Nanobody substitutions against a clostridial HNH domain protein

This site on an HNH domain-containing protein from Clostridia asks a binder to cover hydrophobic side chains while accommodating the polar groups scattered among them. Its helices and loops present methionine, isoleucine and aromatic rings alongside exposed backbone, and a lysine lies one helical turn from an aspartate, so a charge that attracts one risks repelling the other.

The target sequence is: MKQRDKERYRIYDQNARDQKSKTFYDSREWQLTRSDILSVCGIDVYVYMTEGVILAADTVHHIIPLKEAWDKRCDKQNLMPLHHDTHSKIEQMYKKERPVMEKKLAKMLVDFYTQTGGAV

The starting nanobody is: EVQLLESGGGEVQPGGSLRLSCAASGFTFSISFMHWYRQAPGKQREWVSTIDPSGDTYYAESVKGRFTISRDNAKNTLYLQMSSLRAEDTAVYYCARLDVPRGVRLVWGQGTLVTVKP

Folding the sequences together gives this model.
């Protein structure tokens, strides 16, 4: 396979995975899941636990990213409510220590739902 | 119903120590995140410290290294050991827990006054 063909296949494969993610985020399945997460307890879990702040959540973070674990795309144990500023901060932390952060956030979320009686 | 009763406040000289207690009832204490907050006269209530069910602890920068949060799950009691107290630590101290069934909000007791003499 020529270098040009390998590069073209790689770009095509990346674009197909990006489109799959975009289609999912526009889907009714995601809209209902996101709404359910935010309606049960609509606060930023991370800042509540680390700073004691009650801050409204406006986004839902995939702890294990969608591209890494498609089967967990709607798994409530993988979906953390956050304020968008917190989400951006966590994305920066993922760049440095992603496996450590994934474990920490997963533990935080389980502990939060256990205390609040939320779905897991 | 959730009940939280703080105690152990009093007057102390700068550099002194106090231990605050919070007796808890009406919820499963051992699985709960528990917090300390304080409110100085004329100021908004501020977060001091959090302890999770596993015993992991978090502190506001202003108290880190001087205050220690702890819990005794057998006694349903939360503690705050305060040392190296300063005048700016003067406040009413509250323990708190998140209450979700009646809207997402904190529930806390009547508080205990800590006065650090200038």
């Amino acid at each position: 396979m020529k270098q040009r063909d390998k590069e073209r296949y790689r770009i095509y494969d990346q674009n197909a995975r990006d489109q799959k993610s975009k289609t999912f985020y526009d889907s009714r399945e995601w809209q209902l899941t996101r709404s359910d997460i935010l309606s049960v307890c609509g606060i930023d879990v991370y800042v509540y636990m680390t700073e004691g702040v009650i801050l409204a959540a406006d986004t839902v973070h995939h702890i294990i990213p969608l591209k890494e674990a498609w089967d967990k795309r709607c798994d409530k144990q993988n979906l953390m409510p956050l304020h968008h500023d917190t989400h951006s901060k966590i994305e920066q932390m993922y760049k440095k220590e992603r496996p450590v952060m994934e474990k920490k956030l997963a533990k935080m979320l389980v502990d939060f739902y256990t205390q609040t009686g939320g779905a897991v | 119903e959730v009940q939280l009763l703080e105690s152990g406040g009093g007057e102390v000289q700068p550099g002194g120590s106090l231990r605050l207690s919070c007796a808890a009832s009406g919820f499963t204490f051992s699985i709960s995140f528990m917090h300390w907050y304080r409110q100085a006269p004329g100021k908004q209530r501020e977060w001091v410290s959090t302890i999770d069910p596993s015993g992991d602890t978090y502190y506001a920068e202003s108290v880190k290294g001087r205050f220690t949060i702890s819990r005794d799950n057998a006694k349903n009691t939360l503690y705050l050991q305060m040392s190296s107290l300063r005048a700016e630590d003067t406040a009413v101290y509250y323990c708190a827990r998140l209450d979700v069934p009646r809207g997402v909000r904190l529930v806390w007791g009547q508080g205990t006054l800590v006065t650090v003499k200038p």

All structures and binding outcomes described here come from a model's predictions, and none has been measured. Numbering runs sequentially along each chain and follows no antibody scheme.

In the starting design, the binder's CDR1 lies against target Y48, M49 and the helix carrying Q115, while CDR2 faces target K107 and D111. CDR3 covers a hydrophobic patch that includes target I43, I54 and F112, and framework residues Y37 and W47 meet the target around G52. Each trial makes one substitution in the current lead, which is initially this design.

Trial 1 makes L98S in CDR3 and ranks far worse. The leucine rests against the rings of target Y48 and F112, whereas the serine variant has no reliable placement on the target. A small hydroxyl side chain probably leaves this hydrophobic space unfilled.

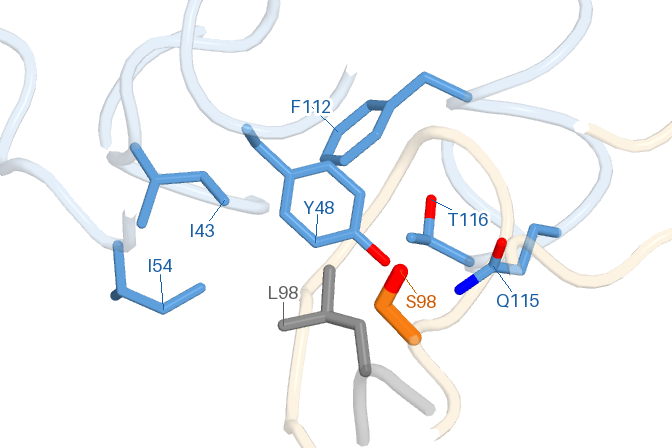
L98S is laid onto the earlier pose near target Y48 and F112, with the old side chain gray, the new one orange and target residues blue. In every panel, a dashed line is a polar contact in that particular model; the description keeps to bonds found in a majority of the models.

In trial 2, H35L in CDR1 sharply lowers predicted affinity. The histidine both lies against target Y48 and hydrogen-bonds to it, and with leucine the modelled complex becomes uncertain. Leucine offers neither a flat ring nor a hydrogen-bonding side chain, and either loss could matter.

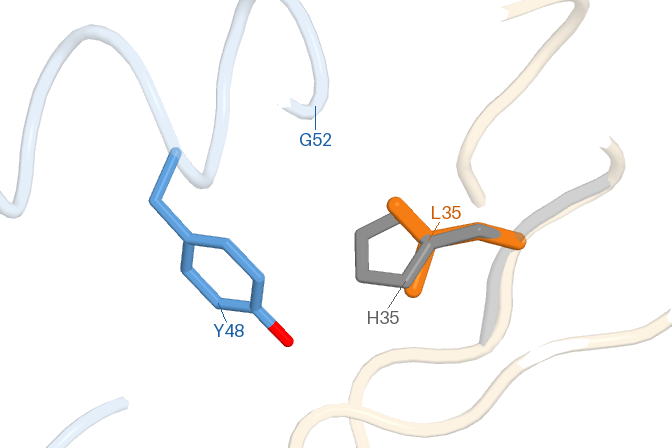
H35L is overlaid on the earlier pose beside target Y48 and G52.

Trial 3, V104P in CDR3, ranks better and becomes the current lead. Valine touches target C41 and I43. Proline keeps the I43 contact, while binder V100 takes over at C41. Because proline restricts the backbone, it may hold the loop in a shape that suits this patch.

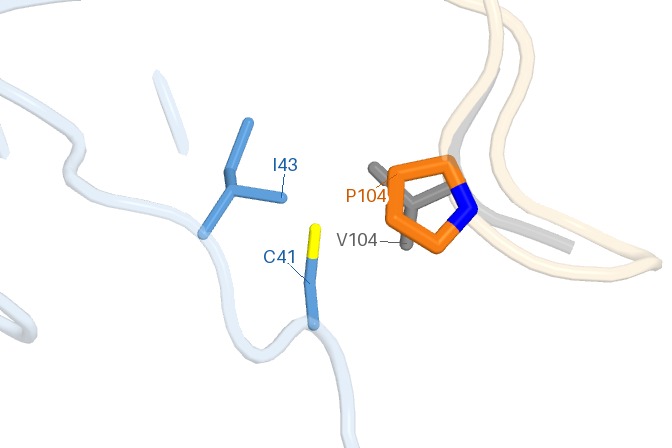
V104P is shown with target C41 and I43.

With L98I in trial 4, the modelled interface deteriorates badly. Leucine's fit against target Y48 and F112 gives way to an unreliable pose. Isoleucine is the same size and similarly hydrophobic but branches closer to the backbone, which suggests that shape matters here.

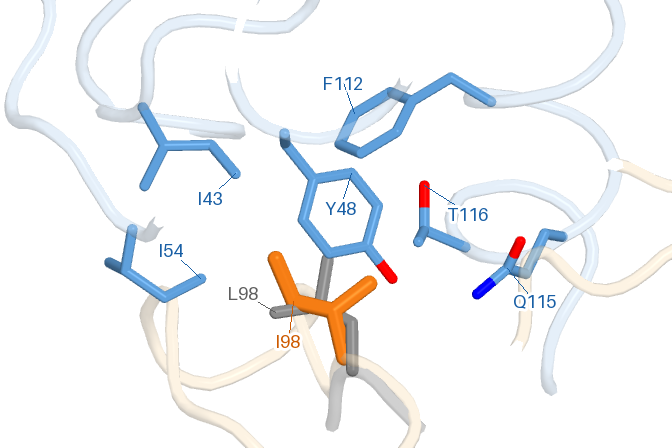
L98I is shown among target I43, Y48, I54 and F112.

Trial 5 tries L98D, and predicted affinity is much lower. No dependable complex emerges. In the existing pose, aspartate would put a carboxylate where leucine meets target Y48 and F112, probably shedding water without gaining a compensating charge partner.

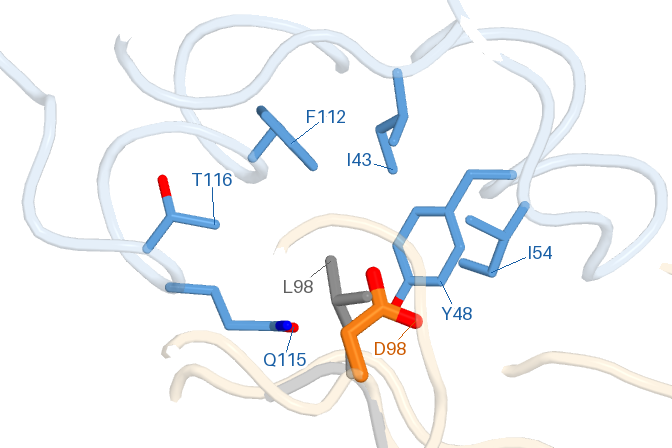
L98D is placed on the earlier pose near target Y48 and F112.

Y58H in CDR2, the substitution in trial 6, is expected to hurt. In the current lead the tyrosine reaches target T50 and M108, but histidine retains only T50. The smaller, more polar ring seems to cover less of this surface.

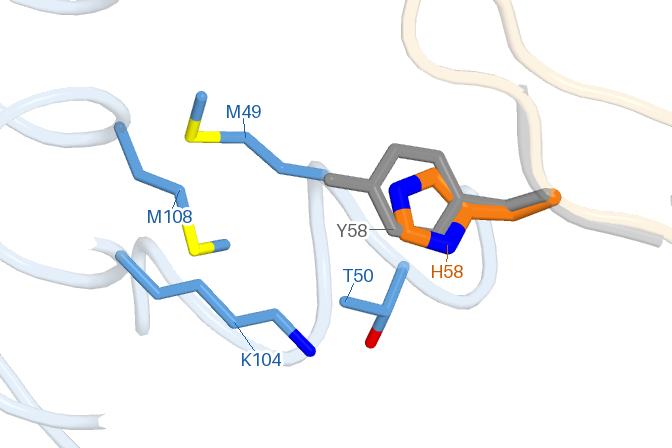
Y58H appears with target M49, T50, K104 and M108.

Trial 7 changes the binder's own threonine in CDR2, T50I, and ranks far worse. The threonine only grazes target M49 and G52, yet the isoleucine variant cannot be placed with confidence. Extra bulk or the missing hydroxyl may be responsible, but such light contacts do not explain so large an effect.

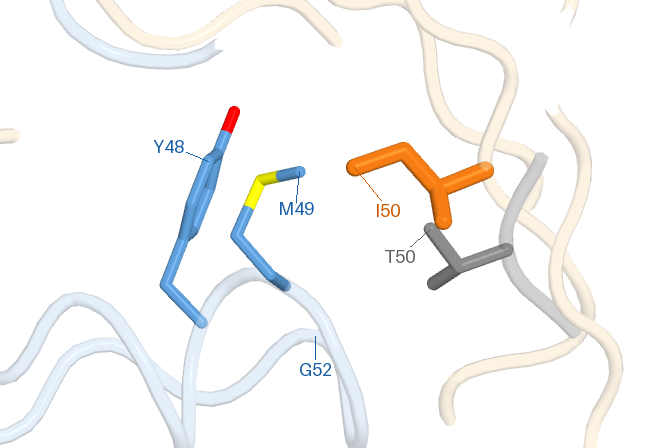
Binder T50I is shown beside target Y48, M49 and G52.

In trial 8, P104R makes predicted affinity much lower. Proline sits against target I43, while the arginine variant has no convincing pose. Arginine frees the backbone and brings a long, charged side chain to a hydrophobic patch, both plausible costs.

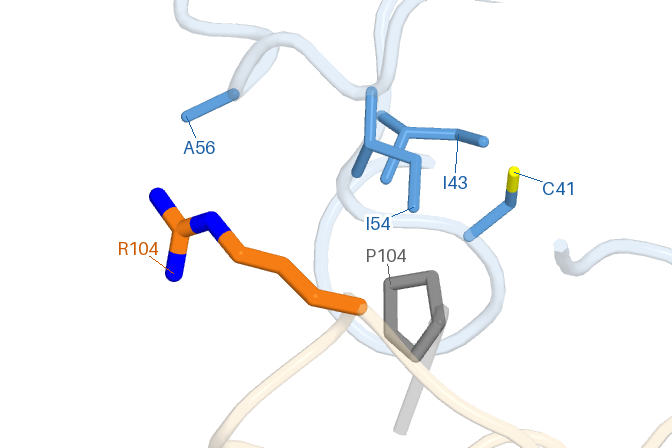
P104R is shown with target C41, I43, I54 and A56.

Trial 9 introduces F33R in CDR1, and the modelled interface deteriorates severely. Phenylalanine contacts target Y48, M49, D111 and Q115, with a backbone hydrogen bond to Q115. Arginine could in principle pair with D111, but no trustworthy arrangement results. Its length and charge may be hard to accommodate beside the tyrosine and methionine.

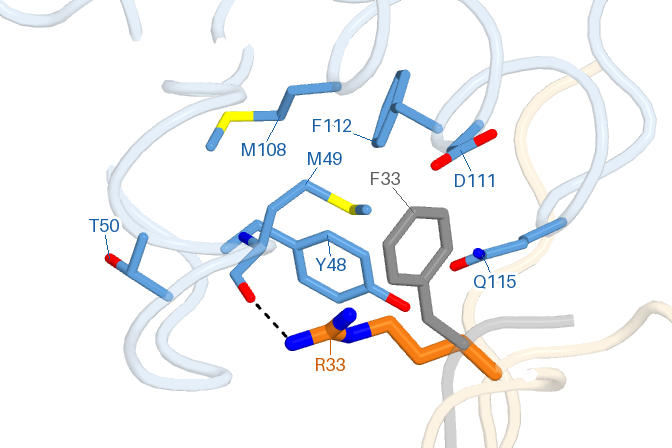
F33R appears among target Y48, M49, D111 and Q115.

L98Y, in trial 10, ranks far worse. The contacts that leucine makes with target Y48 and F112 have no reliable counterpart, since the whole pose is in doubt. Aromatic neighbours do not guarantee room for another ring, and tyrosine is probably too long and rigid.

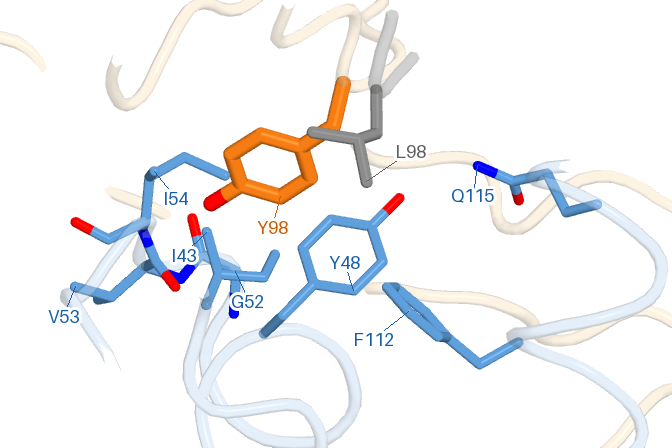
L98Y is superimposed on the earlier pose near target Y48, I54 and F112.

Trial 11 makes P53K in CDR2, and predicted affinity is lower. Lysine preserves proline's contact with target D111 and adds a salt bridge to it, but binder S54 loses its hydrogen bond to target K107. The new ion pair apparently does not repay that loss, or the loss of proline's restraint on the loop.

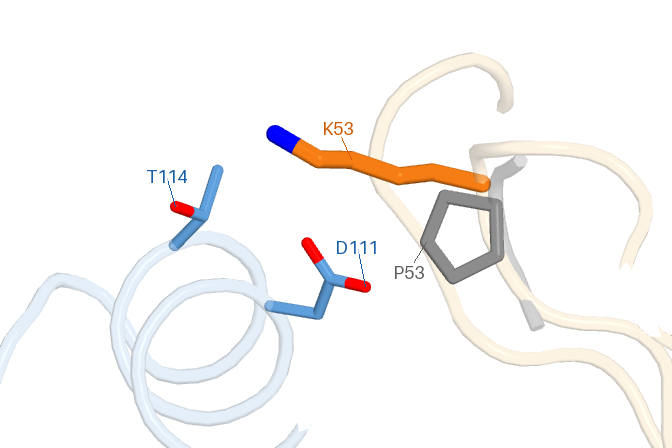
P53K is shown with target D111 and T114.

In trial 12, P104I ranks worse. Isoleucine keeps the contact with target I43 and also reaches I54. Elsewhere, however, binder V100 leaves target C41 and binder P53 leaves target D111. Taken with valine and arginine, this suggests that proline's value lies more in loop shape than in the surface it covers.

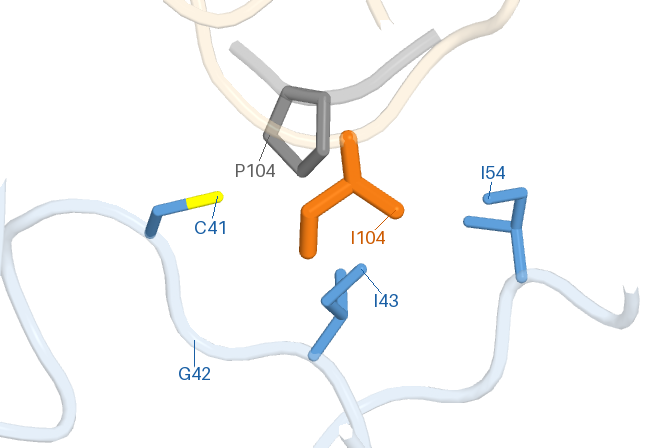
P104I appears beside target C41, I43 and I54.

D52V in CDR2, tried in trial 13, is expected to hurt. The aspartate forms a salt bridge with target K107 but also lies near the like charge of target D111. Valine makes no consistent contact, and the binder shifts. Its R97 now hydrogen-bonds to the backbone of target Q115, while its L98 and V100 reach target T116 and F112 respectively. In exchange, binder S32 loses target Q115, F33 loses target D111, and Y37 loses its hydrogen bond to the backbone of target G52. The CDR3 gains seem not to cover these losses.

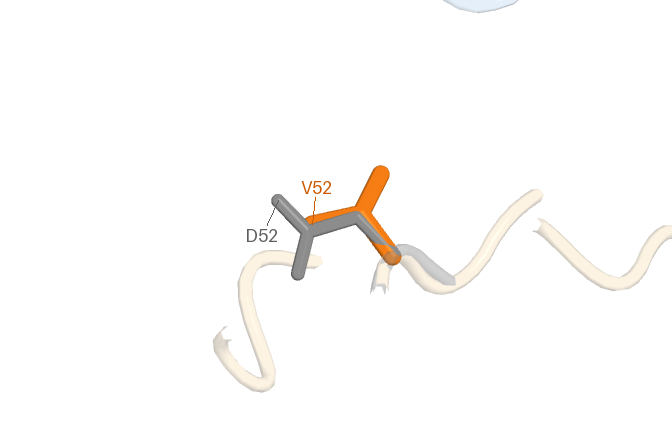
D52V is shown with the old binder laid onto the new pose and no target residue near enough to draw.

Trial 14 makes F33T, and the modelled interface improves, so it joins V104P in the current lead. Threonine keeps the contacts with target Y48 and M49 and the backbone hydrogen bond to Q115. It gives up the ring's packing against D111 and Q115 but adds another hydrogen bond to Q115, and binder L98 gains a backbone hydrogen bond to target Y48. Binder S32 and W47 lose contact with target Q115 and G52 respectively, and binder D52 loses its salt bridge to target K107. A compact side chain bearing both a methyl and a hydroxyl may suit this partly polar spot better than phenylalanine or arginine.

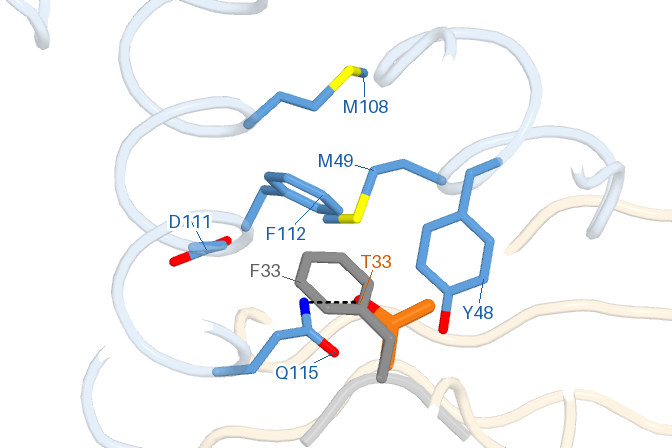
F33T is shown among target Y48, M49, D111 and Q115.

With I31T in CDR1, trial 15, predicted affinity is lower. Isoleucine spans target T114 and Q115, whereas threonine touches only T114. The larger side chain probably helps by covering the carbon portions of these polar residues.

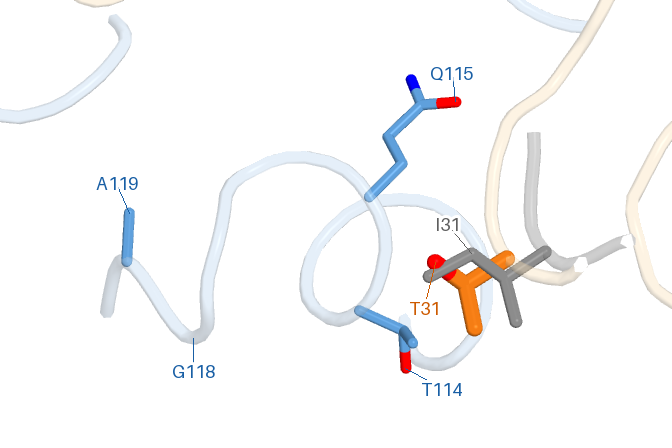
I31T appears with target T114, Q115, G118 and A119.

Trial 16, L98F, ranks far worse. Leucine at this stage contacts target I43, Y48 and F112 and has its backbone hydrogen bond to Y48, while the phenylalanine variant finds no settled position. Since phenylalanine lacks tyrosine's hydroxyl, the ring itself is the likely difficulty in both variants.

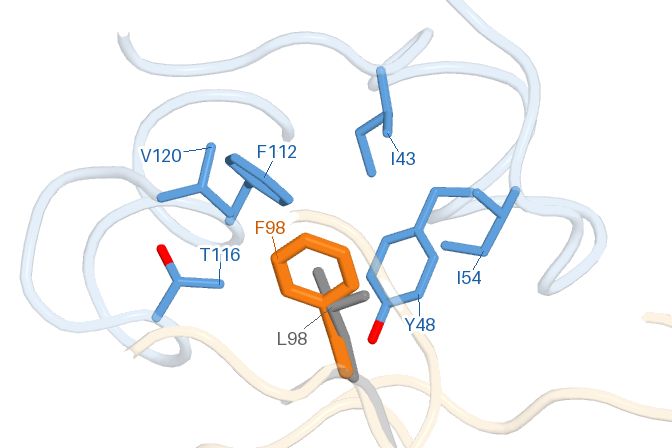
L98F is shown among target I43, Y48, I54 and F112.

In trial 17, D52S raises predicted affinity and is carried into the current lead. By now the aspartate has no salt bridge and merely sits near the negative charge of target D111. Serine replaces that likely repulsion with a hydrogen bond to D111. Binder W47 regains target G52 and binder Y58 gains target M49, although T33 loses its extra hydrogen bond to target Q115, and L98 loses its backbone bond to target Y48 and its contact with F112. Valine also removes the charge, but it cannot donate this hydrogen bond, and its trial starts from a design with the salt bridge intact.

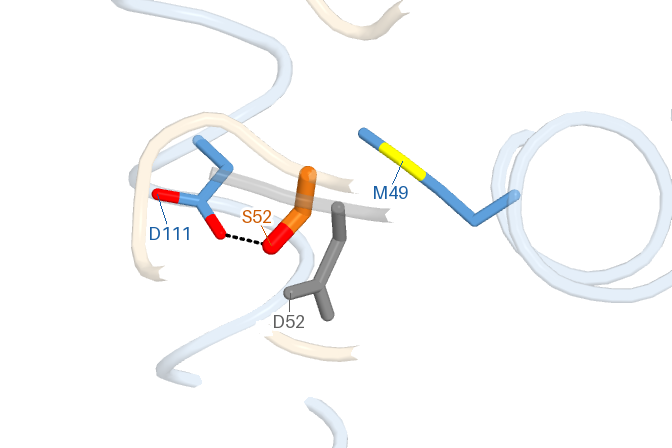
D52S is shown beside target M49 and D111.

Trial 18 returns to binder T50I, now in the updated lead, and it ranks worse. Threonine lightly brushes target Y48, M49 and G52. Isoleucine presses against M49, but binder Y58 loses its own contact with that methionine, so the two may compete for space. The penalty is smaller than in trial 7, which suggests that the surrounding sequence affects what a substitution costs.

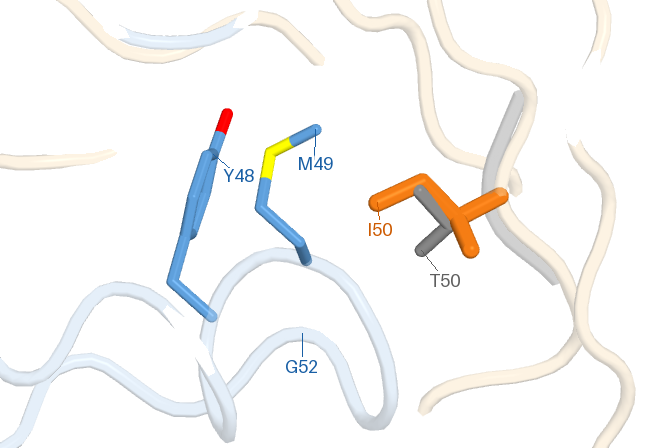
Binder T50I appears with target Y48, M49 and G52.

The best design overall comes from trial 17 and combines F33T, D52S and V104P. It ranks far better than the start, and its interface is predicted with confidence.

Its sequence is: EVQLLESGGGEVQPGGSLRLSCAASGFTFSISTMHWYRQAPGKQREWVSTISPSGDTYYAESVKGRFTISRDNAKNTLYLQMSSLRAEDTAVYYCARLDVPRGPRLVWGQGTLVTVKP

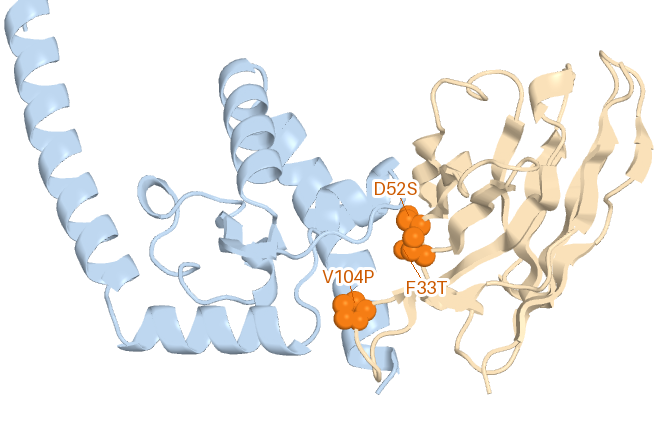
The whole final complex is shown with the target pale blue, the binder pale orange and the side chains that differ from the start as orange spheres.

For this target, the predictions favor a closely fitted centre around its Y48, with binder H35 supplying a ring and a hydrogen bond and binder L98 supplying hydrophobic shape. Smaller, charged, differently branched and aromatic replacements for that leucine all rank far worse. Beside them, binder position 33 does best with a compact threonine against target Y48 and M49. Binder Y37 and W47 meet the target around G52, and binder D56 pairs with target K107, though none of these three is tested.

Toward the edges, the predictions favor a small, neutral hydrogen-bond donor at binder position 52 facing target D111, prolines at 53 and 104, and enough side chain to maintain packing, as with isoleucine at 31 and tyrosine at 58. They argue against isoleucine at binder position 50, valine at 52, and long positive side chains at 33, 53 or 104. They also warn against judging a substitution by its own new contacts, since a local gain can come with losses elsewhere in the interface.